# Variants of a minibinder against an HNH endonuclease family protein

The target is an HNH endonuclease family protein from Gammaproteobacteria: MRFATDKSCRVVTGRWISPFTGNLIQNSSEIDIDHVVPLAWAWERGASNWSDARRERFANDERNLWPVEASLNRSKGARGPNEWLPPSGACSYVARFHRLTKIYKLKVRPKEANWIGAFIDECRS

The starting binder is: ELEGLDFEGITTYEELAAKLPEWSAASGFSERDLREAVDSHRAKGITVDDAAAMIRELLFDFAFLLPR

All structures and effects on binding are computational predictions, not measurements.

## F29->M

Binder loop residue F29 rests against target C91 and C123. Would F29->M bind any differently from the starting design?

Result: Yes, more strongly in the prediction, so this mutant becomes the incumbent, the best design so far. M29 only grazes target C91, C123 and R124, but binder S30 now meets R124. The flexible methionine may let the loop settle closer.

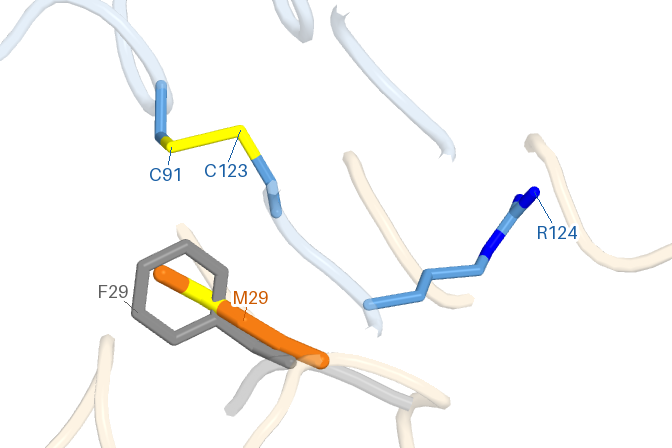
F29->M near target C91, C123 and R124, with the old side chain gray, the new one orange and target residues blue. These views use one predicted model apiece and draw its polar contacts as dashes; the text counts only contacts that most of the models share.

## S30->Y and K44->Q

Binder loop residue S30 shares a backbone hydrogen bond with target C123 and touches R124 and S125. K44, in binder helix 2, touches target G22 and hydrogen-bonds to T21 and N23. Does S30->Y with K44->Q at least match the incumbent?

Result: No, it is predicted to fall far short. The mutant cannot be placed reliably on the target, and the effects of the changes cannot be separated.

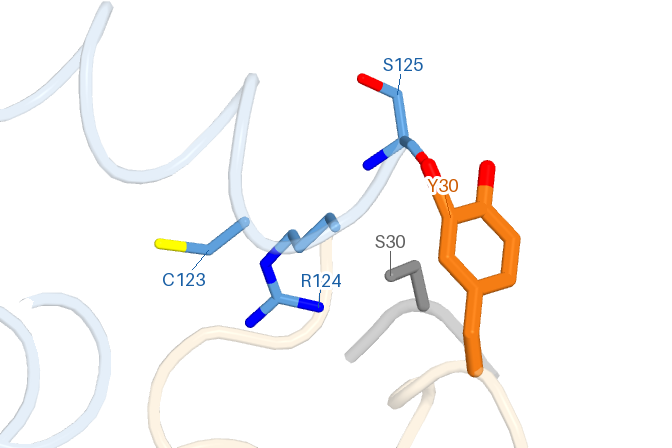
S30->Y beside target C123, R124 and S125.

## S30->M

Binder S30 lies along target C123, R124 and S125. Does S30->M alone improve binding?

Result: No, predicted binding is far worse. M30 touches only target S125 and loses the backbone bond to C123, suggesting that this close approach suits a small residue.

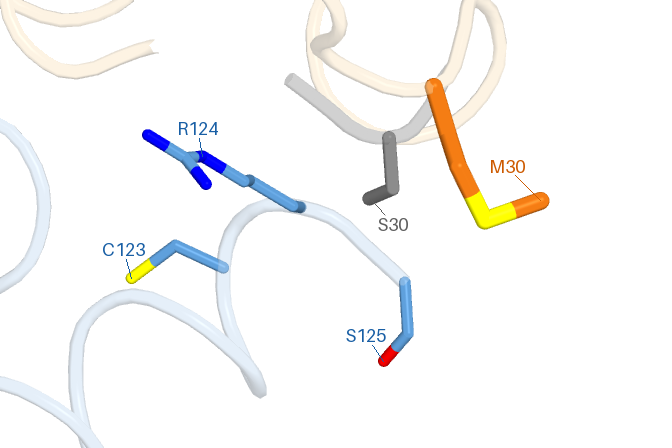
S30->M beside target C123, R124 and S125.

## E57->Q

E57, in binder helix 3, forms a salt bridge with target R96. Would E57->Q alter binding?

Result: Yes, modelled binding is weaker than the incumbent's. Neutral Q57 hardly reaches target R96, though the lost charge need not be the cause.

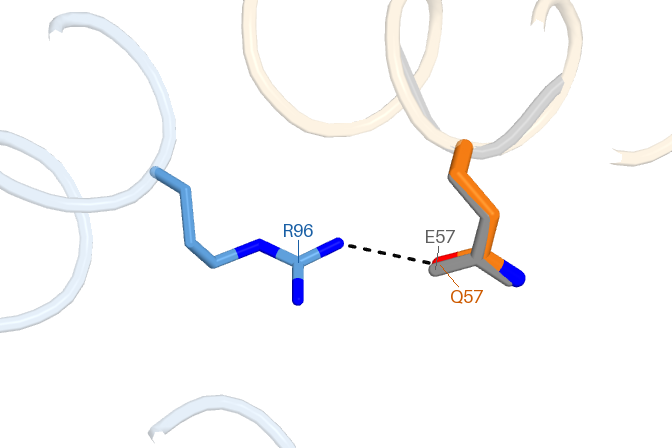
E57->Q beside target R96.

## F64->I and L66->K

F64, in binder helix 3, lies against target R99, K102 and I103, while binder loop residue L66 grazes target R124. Is F64->I with L66->K at least as good as the incumbent?

Result: No, it is predicted to be far worse. The binder shifts, and its S30 loses hold of target C123, R124 and S125. I64 now meets target A95, R99 and I120 and bonds through its backbone to R124, which K66 only brushes. Losing the aromatic ring or adding positive charge near arginine could be responsible.

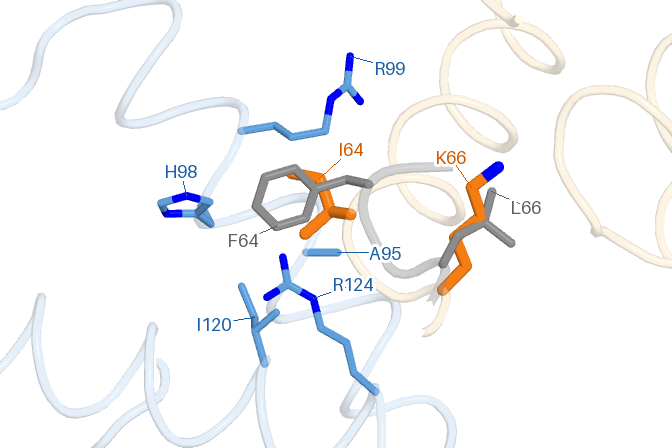
F64->I and L66->K, with the old binder laid onto the new pose, near target A95, H98, R99, I120 and R124.

## D61->R

D61, in binder helix 3, touches target A95 and forms salt bridges with R96 and R99. Does D61->R strengthen binding?

Result: No, computed binding is far worse, and no reliable arrangement of the complex emerges. The target arginines probably repel the new positive charge.

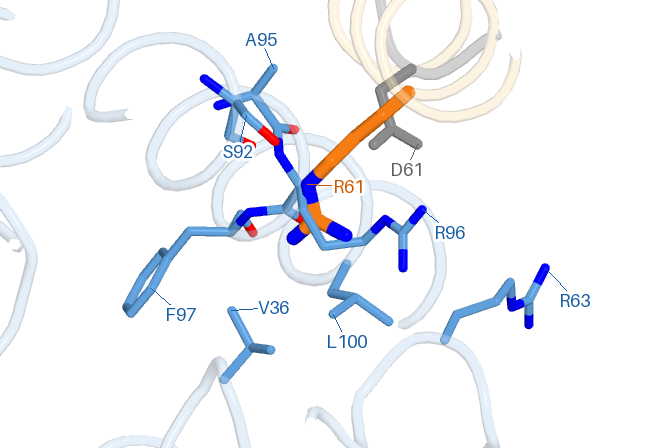
D61->R laid onto the earlier design's pose, among target V36, R63, S92, A95, R96, F97 and L100.

## D50->E

D50, in binder helix 3, forms a salt bridge with target R15 and touches I17. Would D50->E make a difference?

Result: No, predicted binding is essentially unchanged, and the incumbent stays. E50 preserves these interactions, so the longer acid seems to fit, although binder I46 loses contact with target G22.

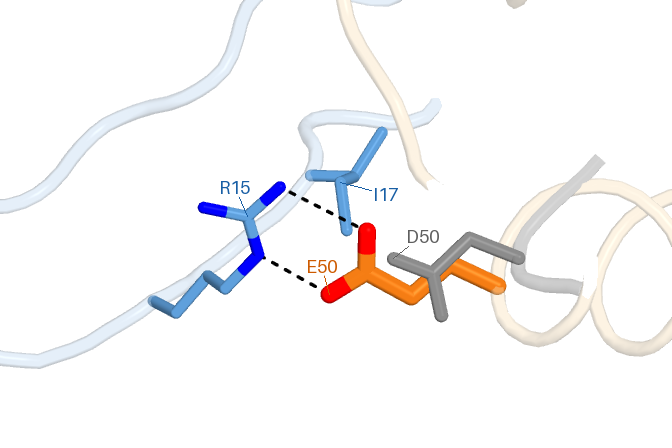
D50->E beside target R15 and I17.

## A52->V

A52, in binder helix 3, makes no lasting contact with the target. Does A52->V meet the incumbent's standard?

Result: Yes, it is predicted to surpass it and becomes the incumbent. V52 has no lasting target contact either, and binder L65 loses touch with target K102. The contacts do not explain the gain.

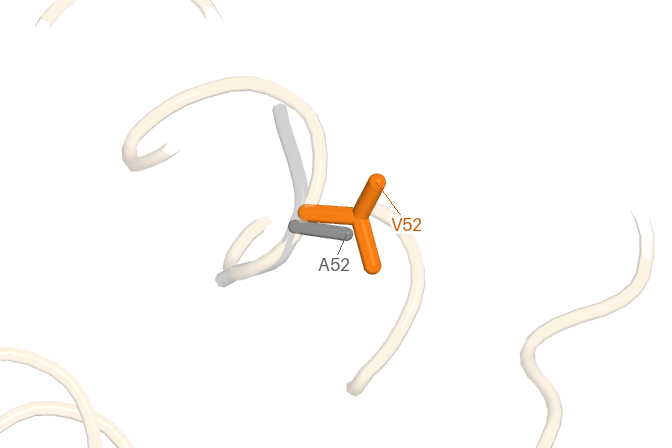
A52->V, with no target residue close enough to draw.

## F60->E

F60, in binder helix 3, only brushes target R99. Does F60->E make the binder bind better?

Result: Yes, predicted binding goes up, and the change is kept. E60 still only brushes R99, but binder L65 regains target K102, and the backbone of binder S27 bonds to target R124. An acid may suit these positively charged surroundings even without a salt bridge.

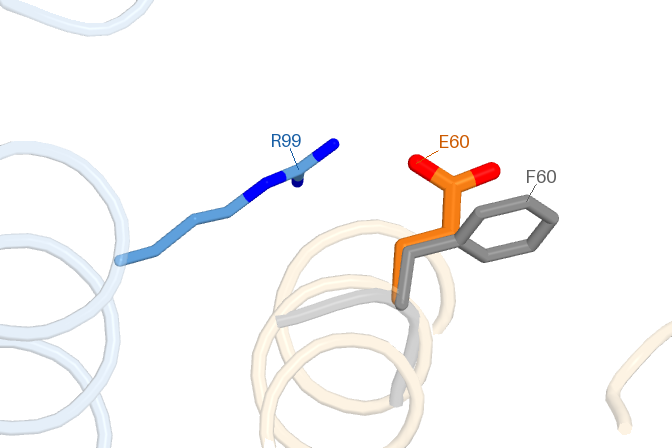
F60->E beside target R99.

## D33->V and L58->S

D33, in binder helix 2, grazes target C91, E122 and C123. L58, in binder helix 3, rests on target S92. Would D33->V with L58->S bind differently from the incumbent?

Result: Yes, more strongly as modelled, and both changes carry forward. V33 nestles against target C91 and C123, S58 hydrogen-bonds to target S92, and binder R32 bonds to the backbone of target E122. Valine plausibly suits the nonpolar cysteines and serine the hydroxyl, but neither can be credited alone.

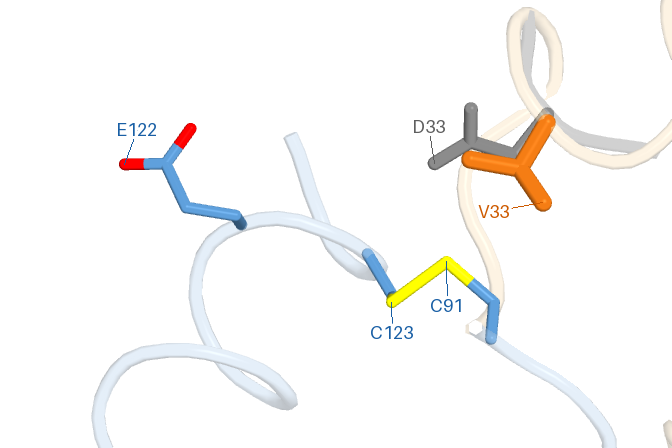
D33->V beside target C91, E122 and C123.

## S30->Y

Binder S30 still hydrogen-bonds to target C123 and touches R124 and S125. Does S30->Y, on its own, keep up with the incumbent?

Result: No, it is predicted to fall short. Y30 keeps the backbone pairing, lies along target E122 through S125 and bonds to R124. However, binder S27 and G28 lose their bonds to R124, with G28 switching to S125, and binder R32 loses its bond to E122. The bulky ring apparently unsettles its neighbors.

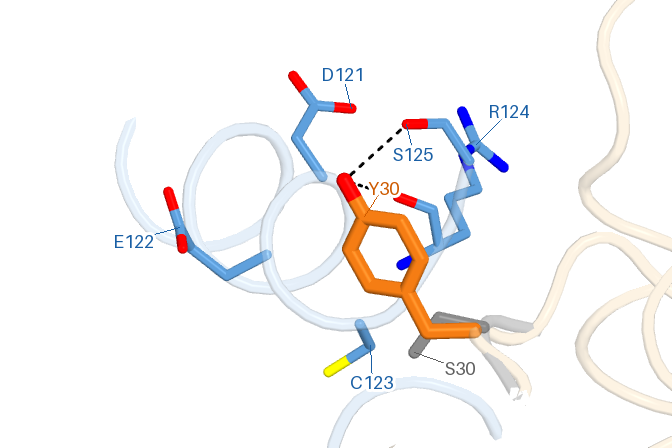
S30->Y beside target D121, E122, C123, R124 and S125.

## I46->H

Binder loop residue I46 sits against target I17 and G22. Does I46->H improve binding?

Result: No, computed binding stays about the same, and the incumbent remains. H46 keeps those contacts and adds a hydrogen bond to the G22 backbone, which may merely replace one with water.

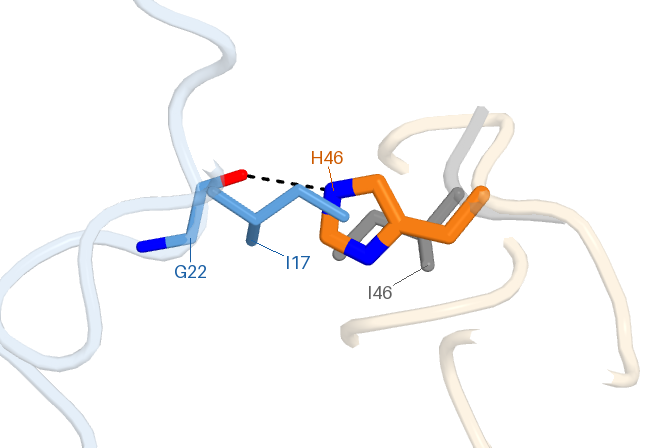
I46->H beside target I17 and G22.

## E57->R

Binder E57 retains its salt bridge with target R96. Would reversing the charge with E57->R affect binding?

Result: No, essentially no difference is predicted, and E57 stays. R57 scarcely contacts target R96, so the bridge seems dispensable in this incumbent. The contacts do not explain why glutamine fares worse in the earlier one.

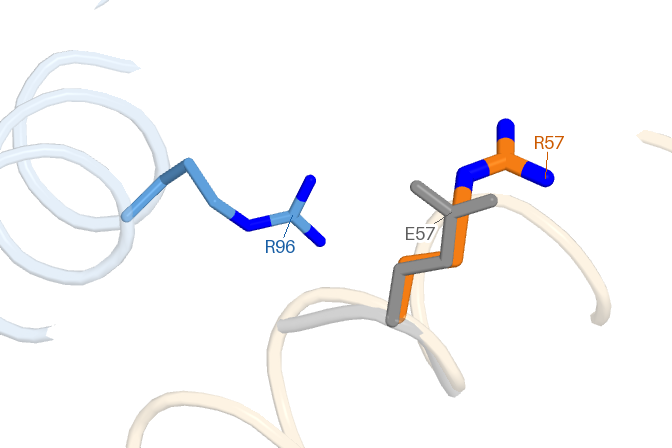
E57->R beside target R96.

## R32->K and I46->L

R32, in binder helix 2, hydrogen-bonds to the target backbone at E122 and S125, and binder I46 touches target I17 and G22. Does R32->K with I46->L clear the incumbent's bar?

Result: Yes, it is predicted to match the incumbent, though it does not replace it. K32 has no persistent target contact and L46 touches only I17, suggesting that the lost interactions matter little.

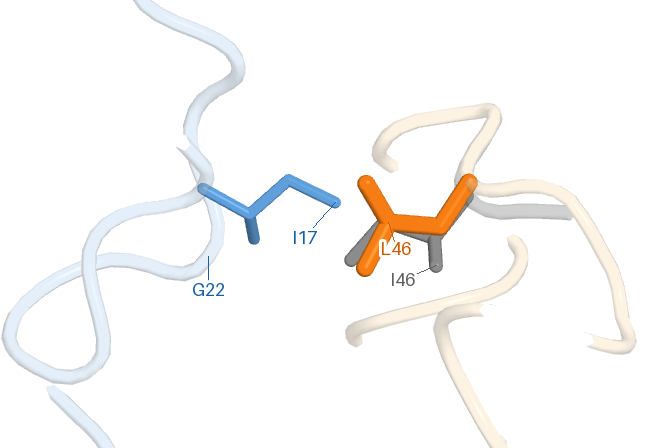
I46->L beside target I17 and G22.

## D61->Q

Binder D61 touches target A95 and pairs its charge with R96 and R99. Does D61->Q help binding?

Result: No, predicted binding is far worse. Q61 touches target A95 and R96 and hydrogen-bonds to R99, but the salt bridges vanish, as do backbone bonds from binder S27, G28 and F62 to target R124. A neutral amide seems a poor substitute for the acid.

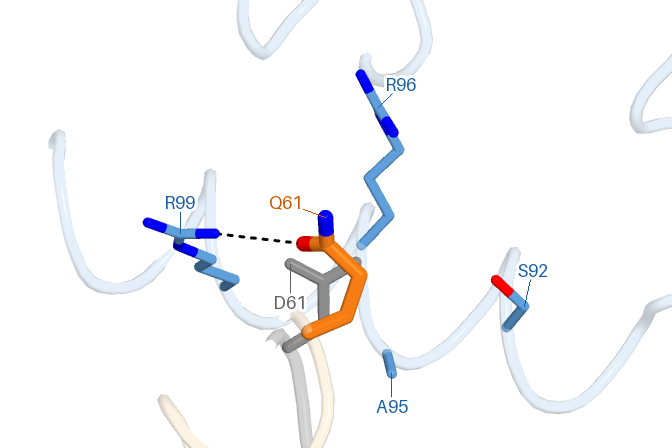
D61->Q beside target S92, A95, R96 and R99.

## D61->T

Threonine is closer in size to binder D61, which bridges target R96 and R99. Would D61->T bind differently from the incumbent?

Result: Yes, far more weakly in the prediction. T61 still fits against target A95, R96 and R99 but forms no salt bridge, and binder S27 and F62 lose their bonds to target R124. Missing negative charge is again the likely cause.

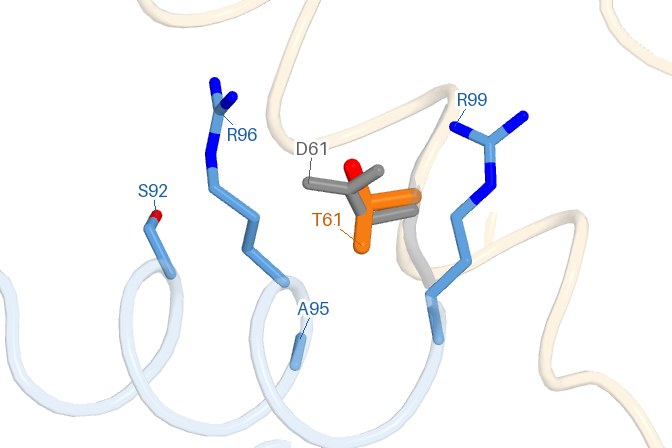
D61->T beside target S92, A95, R96 and R99.

## I46->L

Binder I46 contacts target I17 and G22. Is I46->L alone at least as good as the incumbent?

Result: Yes, the prediction puts them about level, and I46 stays. L46 keeps target I17 but loses G22, so exact shape seems unimportant here.

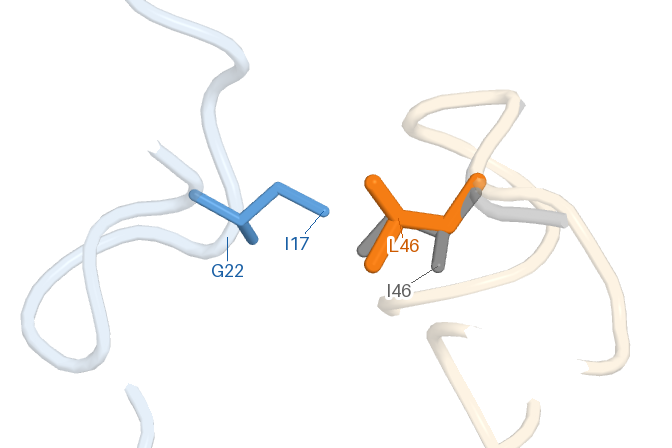
I46->L beside target I17 and G22.

## D50->R

Binder D50 pairs with target R15 and touches I17. Does D50->R increase binding?

Result: No, modelled binding stays about the same, and the change is not kept. R50 retains target I17 but loses the salt bridge, which apparently contributes little.

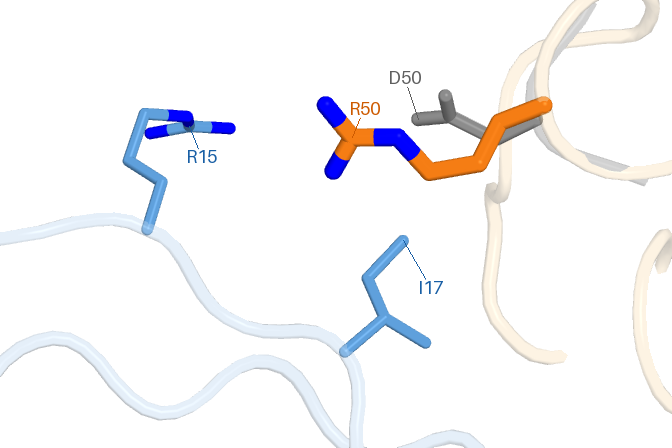
D50->R beside target R15 and I17.

## What this target wants from a binder

The best design carries F29->M, D33->V, A52->V, L58->S and F60->E, and is predicted to bind far better than the start: ELEGLDFEGITTYEELAAKLPEWSAASGMSERVLREAVDSHRAKGITVDDAVAMIRESLEDFAFLLPR

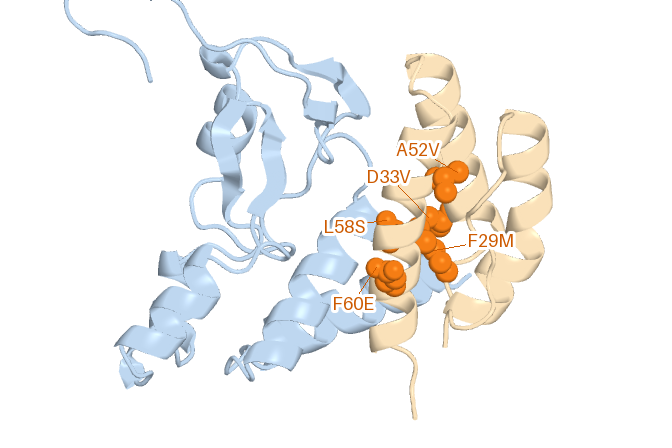
The final complex, with the target pale blue, the binder pale orange and side chains that differ from the start as orange spheres.

The predictions most clearly favor aspartate at binder position 61, facing target R96 and R99, and a small serine at 30, whose backbone pairs with target C123. Nonpolar binder F62, F64 and L65 cover the target surface around A95, I103 and I120, though none is tested alone.

They also favor methionine at binder position 29, valine at 52, glutamate at 60, and valine at 33 together with serine at 58. Binder positions 46 and 50 tolerate the substitutions tried, while 57 gives mixed results.

The predictions argue against neutral or positive residues at binder position 61, bulky side chains at 30, and combining F64->I with L66->K.